Scientist: What is the target?

Colleague: A DUF3015 domain-containing protein from Shewanella; the chain used here may be only one domain of it.

Scientist: Here is the sequence that the residue numbers follow.
Target: MKHKLWLFGLFSLLIMGKLSAAPQELECVNYFSKLEKPTAQSQFETYTKVGECLKYLPTNRVLLKNIINTYKLIFQVNPSHYHLESFMPFYIENQLIVDEAVRDVVLDEAERQEFFLRLTTAKREFIEGNG

Colleague: The site mixes helix and loop. Helices supply Gln41, Gln43, Phe44, Tyr47, Thr48, Val77, Tyr82 and Glu125, while Ala40, Asn78, Pro79, Ser80 and His81 sit in loops. So there are aromatic rings, polar groups and an acid to satisfy.

Scientist: And the binder is a 79-residue minibinder.
Starting design: SKLKKLIEMVEKWIFHTKKAIKKTKVRIEEAKAAVAESGSEEDKAMLAALQKLLVQLKAYKETLEKLLMKLEAEYAAAQ

Modelled complex:
């Protein structure tokens, strides 16, 4: 009886601990897995969510690719690169990893070069604006 | 407080969109001069792309301004 109660208590703590850590990272993955056309307001939610989810990168390659796919949709309705600002802390330190993921996700060459132009422009402005 | 922060972000993005419009107008004048000198298809394509971008930026600014008005009304109603 004492062993069963102790093991049940330990099992409960392990489940709750995993749920706390896993739900936050899983929430990030699931948030960016939606391929919905952004509205003007939802872009600001996405901007904030990118900033909150950077701590799971680059380890979570699914999350990185989901974020890149989300930017493909944003670029269709947002002609500026300022919404990329929340991603720039990660991009600056991990450019090779991001560029590889862009090549994997953005298959059309013209679209991919536009994507890179937006990334490099946003990087330059972030560095200059936060100097 | 979340609504207040969103309003501040929208205002910031309107400011940056206005700045992009100003820069694009300058680039359009430079591109027109380049077309006048070269007549090249490359310069004509650049001019057309910049003109399209300007239209898109102006429309986006209007979209953000409408969103701002909506959010400010929501904020006032919540006070």
């Amino acid at each position: 009886m004492k062993h069963k109660l102790w093991l049940f208590g330990l099992f409960s703590l392990l489940i709750m601990g995993k749920l706390s850590a896993a739900p936050q990272e899983l929430e990030c993955v699931n948030y960016f897995s939606k391929l919905e056309k952004p509205t003007a307001q939802s872009q600001f939610e996405t901007y904030t969510k990118v900033g909150e989810c950077l701590k799971y990168l680059p380890t979570n390659r699914v999350l990185l690719k989901n974020i890149i796919n989300t930017y493909k949709l944003i670029f269709q309705v947002n002609p500026s690169h300022y919404h990329l600002e929340s991603f720039m802390p990660f991009y600056i330190e991990n450019q090779l990893i991001v560029d590889e993921a862009v090549r994997d996700v953005v298959l059309d060459e013209a679209e991919r070069q536009e994507f890179f132009l937006r990334l490099t422009t946003a990087k330059r402005e972030f560095i200059e604006g936060n100097g | 407080s979340k609504l207040k922060k969103l309003i501040e972000m929208v205002e910031k993005w309107i400011f940056h969109t206005k700045k992009a419009i100003k820069k694009t107008k300058v680039r359009i004048e430079e591109a027109k001069a380049a077309v006048a000198e070269s007549g090249s298809e490359e310069d004509k394509a650049m001019l057309a792309a910049l003109q399209k971008l300007l239209v898109q930026l102006k429309a986006y600014k209007e979209t953000l301004e409408k969103l701002l008005m909506k959010l400010e009304a929501e904020y006032a109603a919540a006070q």

Colleague: Two of its helices make the contacts. On the first, Leu6, Met9, Val10 and Trp13 lie against the target's Phe44, and Lys12 pairs with the target's Tyr82 and Glu85. On the second, Gln56, Leu57 and Tyr60 meet the target's Pro79, while Leu64 and Leu67 reach Phe44 and the Ala40-Gln41 stretch. Both the structures and the effects discussed here are computed, by predicting each complex and scoring its interface; nothing is measured.

Scientist: Trial 1 makes three mutations on the first helix: isoleucine in place of Met9, glutamate in place of Lys12 and asparagine in place of Trp13. What happens?

Colleague: The variant is predicted to bind much worse, so the starting design remains the running best. Before the change, Met9 covers the target's Phe44 and Tyr47, Lys12 bonds to Tyr82 and Glu85, and Trp13 spans Phe44, Tyr47, Tyr82 and His83. Afterwards the predicted pose is too uncertain to read contacts from. Glutamate puts a negative charge where Lys12 faced the target's Glu85, which may hurt, but the three mutations can't be separated.

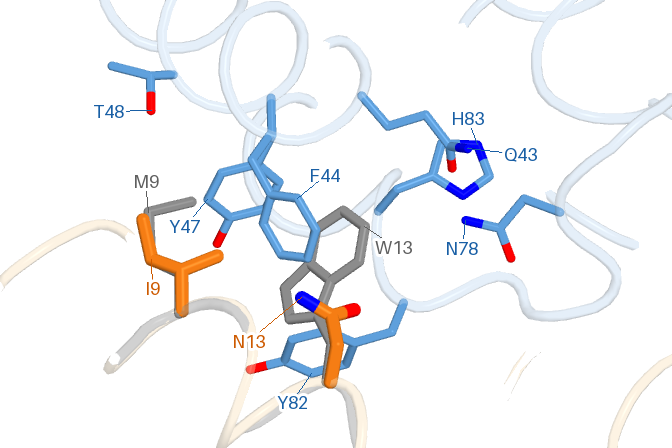
Asparagine in place of Trp13 and isoleucine in place of Met9, near the target's Phe44, Tyr47 and Tyr82, with the old side chains gray, the new ones orange, the target's residues blue, and the variant laid onto the earlier design's pose. Throughout, dashed lines are the polar contacts of just the one model drawn; only those that persist from model to model count as bonds in the text.

Scientist: Trial 2 is a single mutation, valine in place of Met9.

Colleague: Predicted affinity is much lower, and Met9 stays. This time the effect belongs to one residue. Methionine rests on the target's Phe44 and Tyr47; with valine, the model no longer settles on a dependable pose. Valine is shorter, so it probably covers less of those two rings.

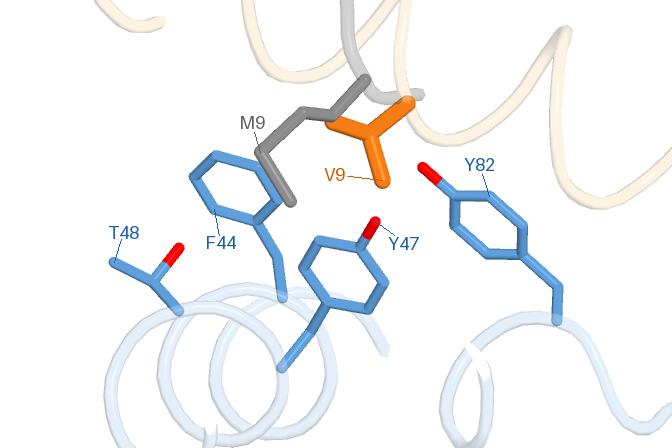
Valine in place of Met9, near the target's Phe44, Tyr47 and Tyr82.

Scientist: Trial 3 moves to the second helix, with tryptophan in place of Leu57, tryptophan in place of Tyr60 and lysine in place of Leu71.

Colleague: Predicted binding is weaker, and none of the three is kept. Leu57 sits on the target's Pro79. Tyr60 touches Asn78 and Pro79 and hydrogen-bonds to Gln43 and Asn78, whereas Leu71 only grazes Gln41. The variant's contacts can't be trusted. Two bulky tryptophans may be hard to fit here, though the trial doesn't show which mutation matters most.

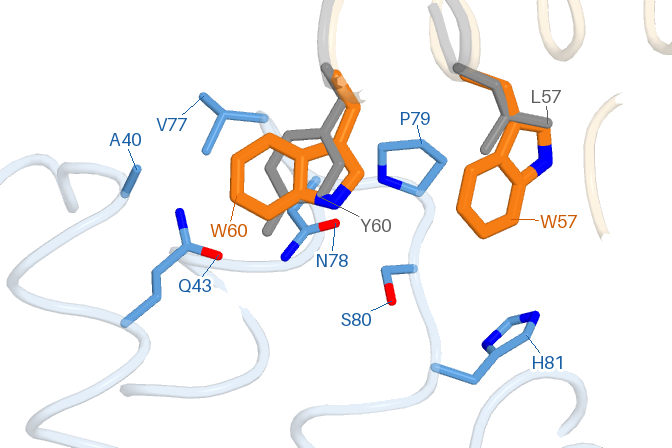
Tryptophan in place of Tyr60 and of Leu57, near the target's Gln43, Asn78 and Pro79.

Scientist: Trial 4 puts glutamate in place of Ala33, on the first helix.

Colleague: Predicted affinity is essentially unchanged, and the running best keeps its alanine. Neither side chain has a lasting contact with the target, which likely explains why even a new charge matters so little.

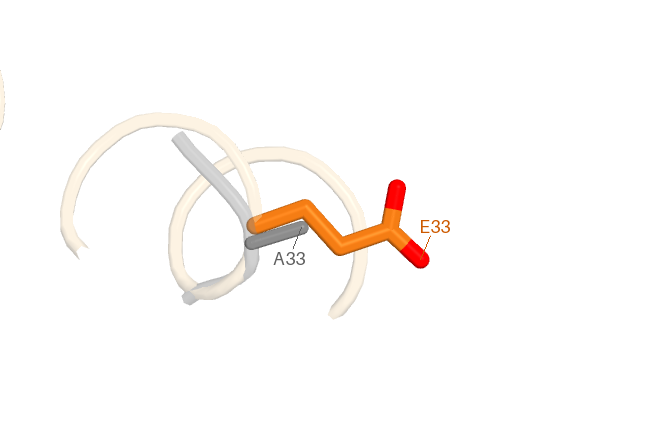
Glutamate in place of Ala33, with the old binder laid onto the new pose and no target residue close enough to be drawn.

Scientist: In trial 5 the mutations are methionine in place of Leu57, leucine in place of Tyr60 and phenylalanine in place of Leu67.

Colleague: Together they are expected to reduce affinity greatly, so all three are dropped. Leu57 and Tyr60 hold the Pro79 region, and Leu67 covers the target's Ala40 and Gln41. No reliable pose emerges for the variant. Leucine can't make the side-chain hydrogen bonds that tyrosine can, a plausible part of the loss, but the other two mutations may share the blame.

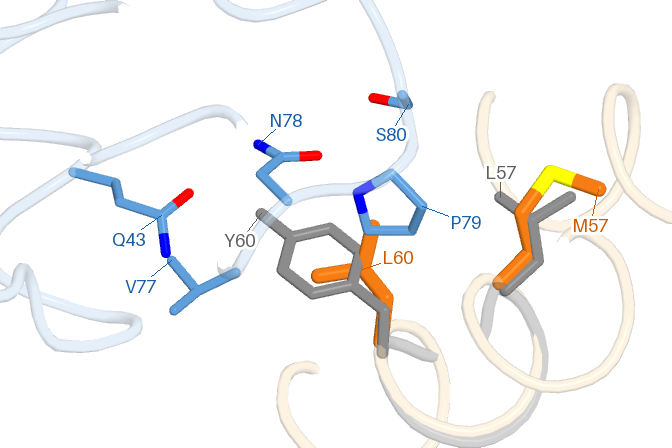
Leucine in place of Tyr60 and methionine in place of Leu57, near the target's Gln43, Asn78 and Pro79, with the variant laid onto the earlier design's pose.

Scientist: Trial 6 tests isoleucine in place of Trp13, alone.

Colleague: It is predicted to bind far more weakly, and Trp13 remains. Tryptophan lies across the target's Phe44, Tyr47, Tyr82 and His83, and the isoleucine variant has no pose worth interpreting. Isoleucine offers neither an aromatic ring nor a polar group to this patch, which may be why it fails.

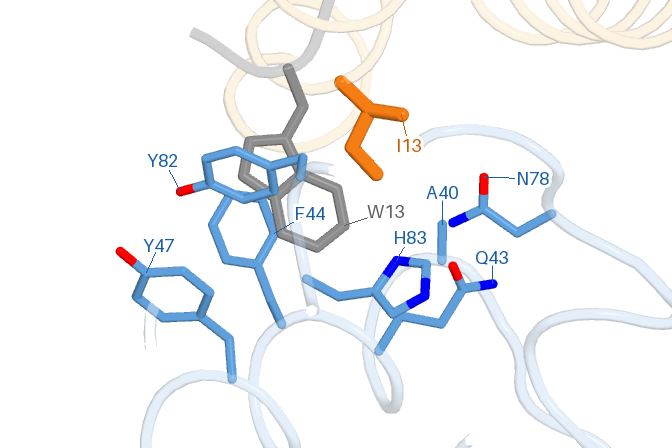
Isoleucine in place of Trp13, near the target's Phe44, Tyr47, Tyr82 and His83.

Scientist: Trial 7 has glutamate in place of Trp13, arginine in place of Lys23 and methionine in place of Ala73.

Colleague: The trio is predicted to bind much more tightly, and all three mutations carry forward in a new running best. Glu13 still touches the target's Phe44, and now hydrogen-bonds to Tyr47, Asn78 and Ser80. Lys23 hardly met the target's Glu125; Arg23 lies against it and forms a salt bridge. Residue 73 has no steady contact before or after. The new polar and charged bonds probably help, but the trial can't divide the gain among the three.

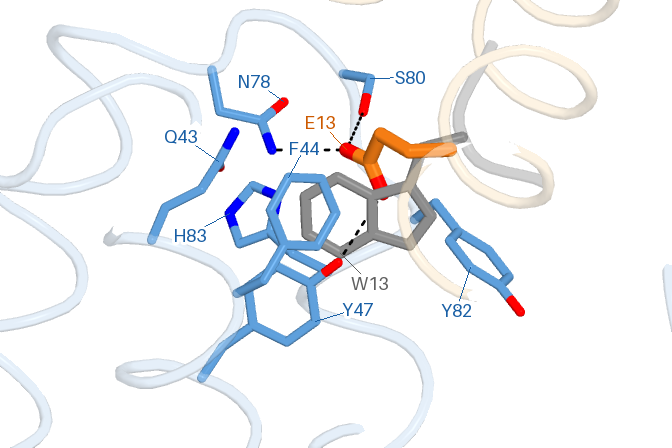
Glutamate in place of Trp13, near the target's Phe44, Tyr47, Asn78 and Ser80.

Scientist: Trial 8 places phenylalanine in place of Leu64, on the second helix.

Colleague: Predicted binding is much weaker, so Leu64 is retained. Leucine sits against the target's Phe44, and the phenylalanine variant gives no clear pose. An extra aromatic ring might seem welcome beside Phe44, but its bulk may not fit here.

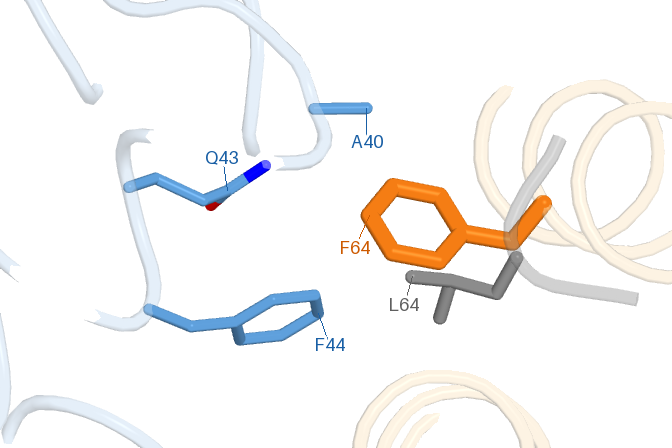
Phenylalanine in place of Leu64, near the target's Ala40, Gln43 and Phe44.

Scientist: Trial 9 repeats phenylalanine in place of Leu64, and adds phenylalanine in place of Glu13 and isoleucine in place of Arg27.

Colleague: This set is predicted to bind far worse, and the running best is untouched. Phenylalanine at 13 can't replace the hydrogen bonds Glu13 makes to the target's Tyr47, Asn78 and Ser80. Arg27 sits near the target's Arg124, a like charge, so removing it could have eased some repulsion. Any such benefit doesn't rescue the set, whose pose is unreliable. Phenylalanine at 64 already did badly alone, so the other two remain unjudged.

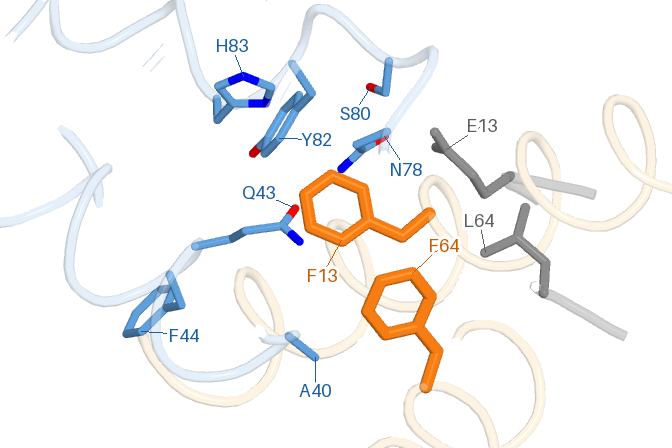
Phenylalanine in place of Glu13 and of Leu64, near the target's Phe44, Asn78 and Ser80.

Scientist: Trial 10 combines isoleucine in place of His16, tryptophan in place of Leu57 and isoleucine in place of Tyr60.

Colleague: Predicted affinity is much lower, and none is adopted. His16 touches the target's Tyr82, Leu57 covers Pro79 and Ser80, and Tyr60 bonds to Gln43 and Asn78. The new arrangement can't be read with confidence. Isoleucine has no side-chain group to keep Tyr60's hydrogen bonds, which may contribute, but the effects stay entangled.

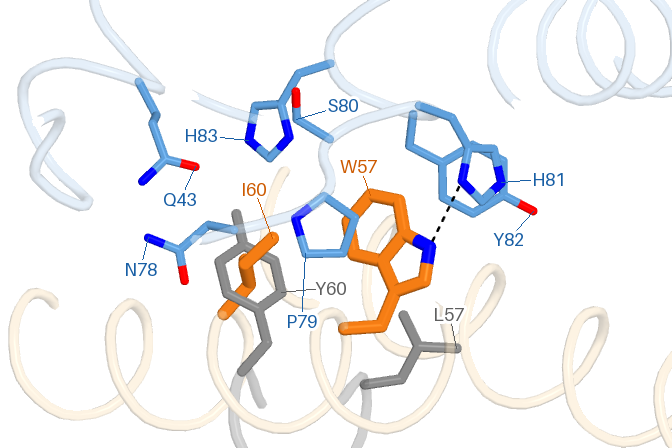
Isoleucine in place of Tyr60 and tryptophan in place of Leu57, near the target's Gln43, Asn78 and Pro79.

Scientist: Trial 11 is alanine in place of Val10, a single mutation on the first helix.

Colleague: It is expected to enhance affinity, plainly though not hugely, and Ala10 joins the running best. Residue 10 touches the target's Phe44 before and after. Around it, Leu67 gains contact with Ala40 and Phe44, while Leu64 lets go of Phe44 and Glu13 loses its bond to Ser80. The smaller side chain may let the second helix resettle, but such mixed changes don't fully explain the gain.

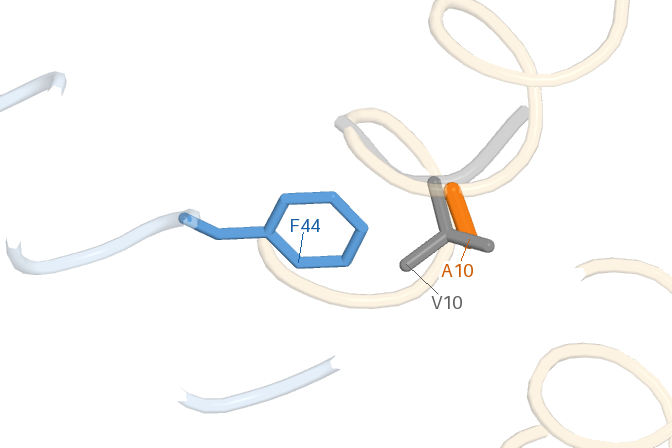
Alanine in place of Val10, near the target's Phe44.

Scientist: Trial 12 tries aspartate in place of Lys12.

Colleague: Predicted binding barely shifts, and Lys12 stays. In the running best, Lys12 only brushes the target's Tyr82; Asp12 rests on it more firmly. That added contact brings no clear benefit, perhaps because little depends on this position now.

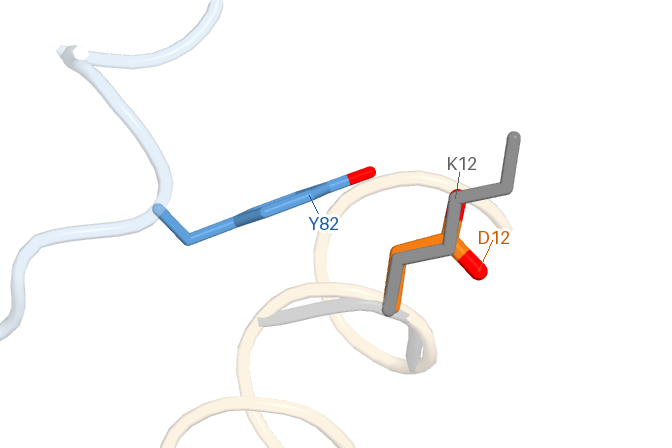
Aspartate in place of Lys12, near the target's Tyr82.

Scientist: Trial 13 has glutamine in place of Glu13, valine in place of Leu67 and glutamate in place of Lys70.

Colleague: The combination is predicted to bind much more weakly and is set aside. Glu13 bonds to the target's Tyr47 and Asn78, Leu67 covers Ala40, Gln41 and Phe44, and Lys70 scarcely meets Gln41. The variant's pose is unclear. Glutamine loses the negative charge and valine is smaller than leucine; either could matter, and the trial doesn't say which.

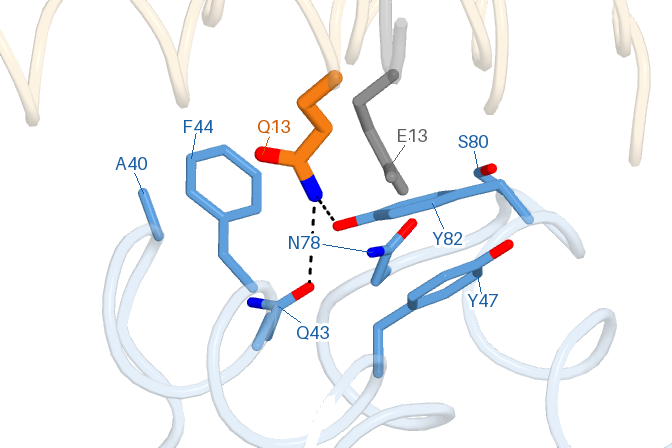
Glutamine in place of Glu13, near the target's Phe44, Tyr47 and Asn78.

Scientist: In trial 14, lysine goes in place of Glu13, proline in place of Arg23 and histidine in place of Gln56.

Colleague: A large drop in affinity is predicted, leaving the running best as it was. Lysine reverses the charge at 13, and proline can't form Arg23's salt bridge with the target's Glu125. Proline also tends to disrupt helices, a likely problem in the middle of one. Gln56, which touched Pro79, changes too, so the loss has no single owner, and the pose is not dependable.

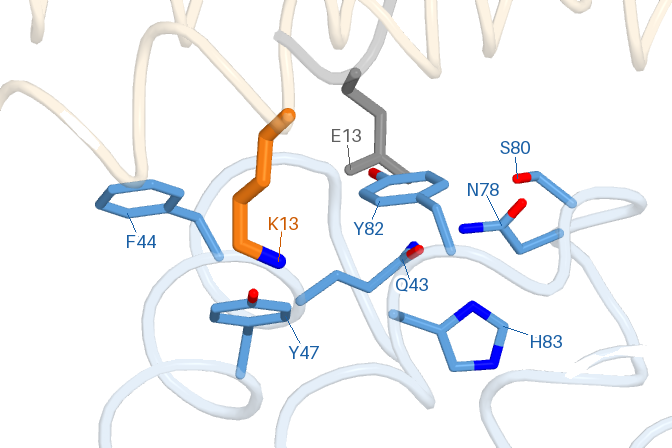
Lysine in place of Glu13, near the target's Phe44, Tyr47 and Asn78.

Scientist: Trial 15 isolates position 57, with asparagine in place of Leu57.

Colleague: It is predicted to bind worse, and Leu57 stays. Here the pose is readable. Asn57 still meets the target's Pro79 but loses Ser80. Elsewhere, Leu6 leaves Gln41, Leu53 leaves Pro79 and Arg23 packs less closely on Glu125, while Met9 and Glu13 gain contact with Tyr82 and Glu13 bonds to Ser80 again. Polar asparagine is probably a poorer partner than leucine for Pro79, and the gains don't make up for it.

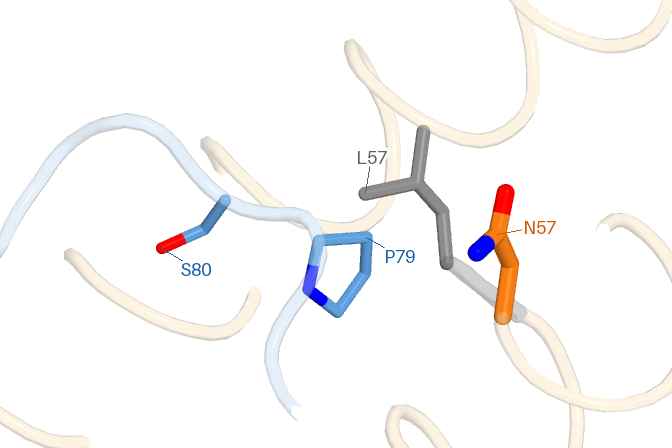
Asparagine in place of Leu57, near the target's Pro79 and Ser80.

Scientist: Trial 16 brings glutamate in place of Arg23, isoleucine in place of Leu53 and alanine in place of Leu57.

Colleague: Predicted affinity is far lower, and all three are rejected. Glutamate at 23 would face the target's Glu125 with a like charge instead of a salt bridge, a likely source of trouble. Alanine also offers less surface than leucine to Pro79 and Ser80. With no trustworthy pose, the shares can't be assigned.

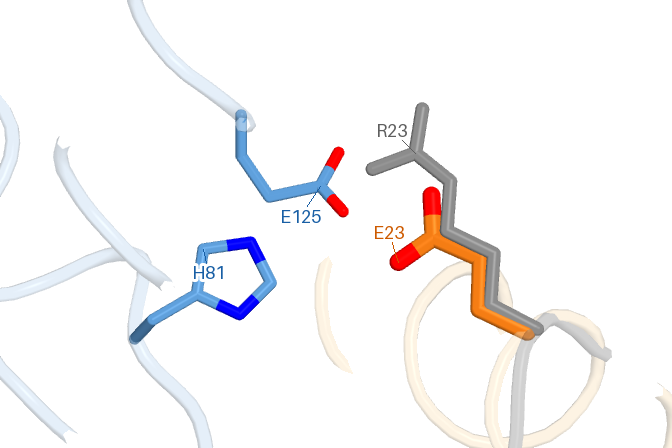
Glutamate in place of Arg23, near the target's His81 and Glu125, with the variant laid onto the earlier design's pose.

Scientist: Which design finishes as the overall best?

Colleague: The one from trial 11, carrying Ala10, Glu13, Arg23 and Met73. It is predicted to bind much more tightly than the starting design, with a confident interface.
Final design: SKLKKLIEMAEKEIFHTKKAIKRTKVRIEEAKAAVAESGSEEDKAMLAALQKLLVQLKAYKETLEKLLMKLEMEYAAAQ

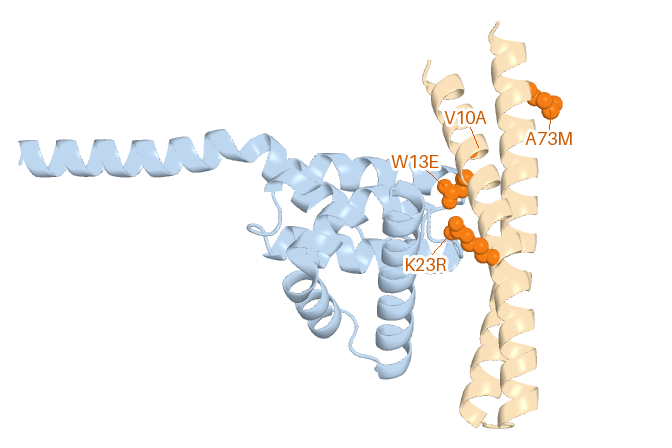
The whole final complex, with the target pale blue, the binder pale orange, and the side chains that differ from the start shown as orange spheres.

Scientist: So what does this target want from a binder?

Colleague: Around the target's Phe44 and Tyr47, the predictions favor methionine at 9, small alanine at 10, and leucine at 64 and 67. Valine at 9 and phenylalanine at 64 each fail alone; the replacements at 67 were only tried in groups.

At 13 they favor glutamate, bonded to Tyr47 and Asn78, and at 23 arginine, paired with Glu125. Both arrived together, so their separate worth is unsettled. Isoleucine at 13 fails alone, in place of the original tryptophan.

Against Pro79, leucine at 57 is favored over polar asparagine. Tyrosine at 60 adds hydrogen bonds to Gln43 and Asn78, and every set that replaced it did worse, though never in isolation. Positions 12 and 33 look tolerant of the single changes tried. The things to avoid are extra bulk at 64, a shortened side chain at 9 and, more tentatively, a negative charge facing Glu125.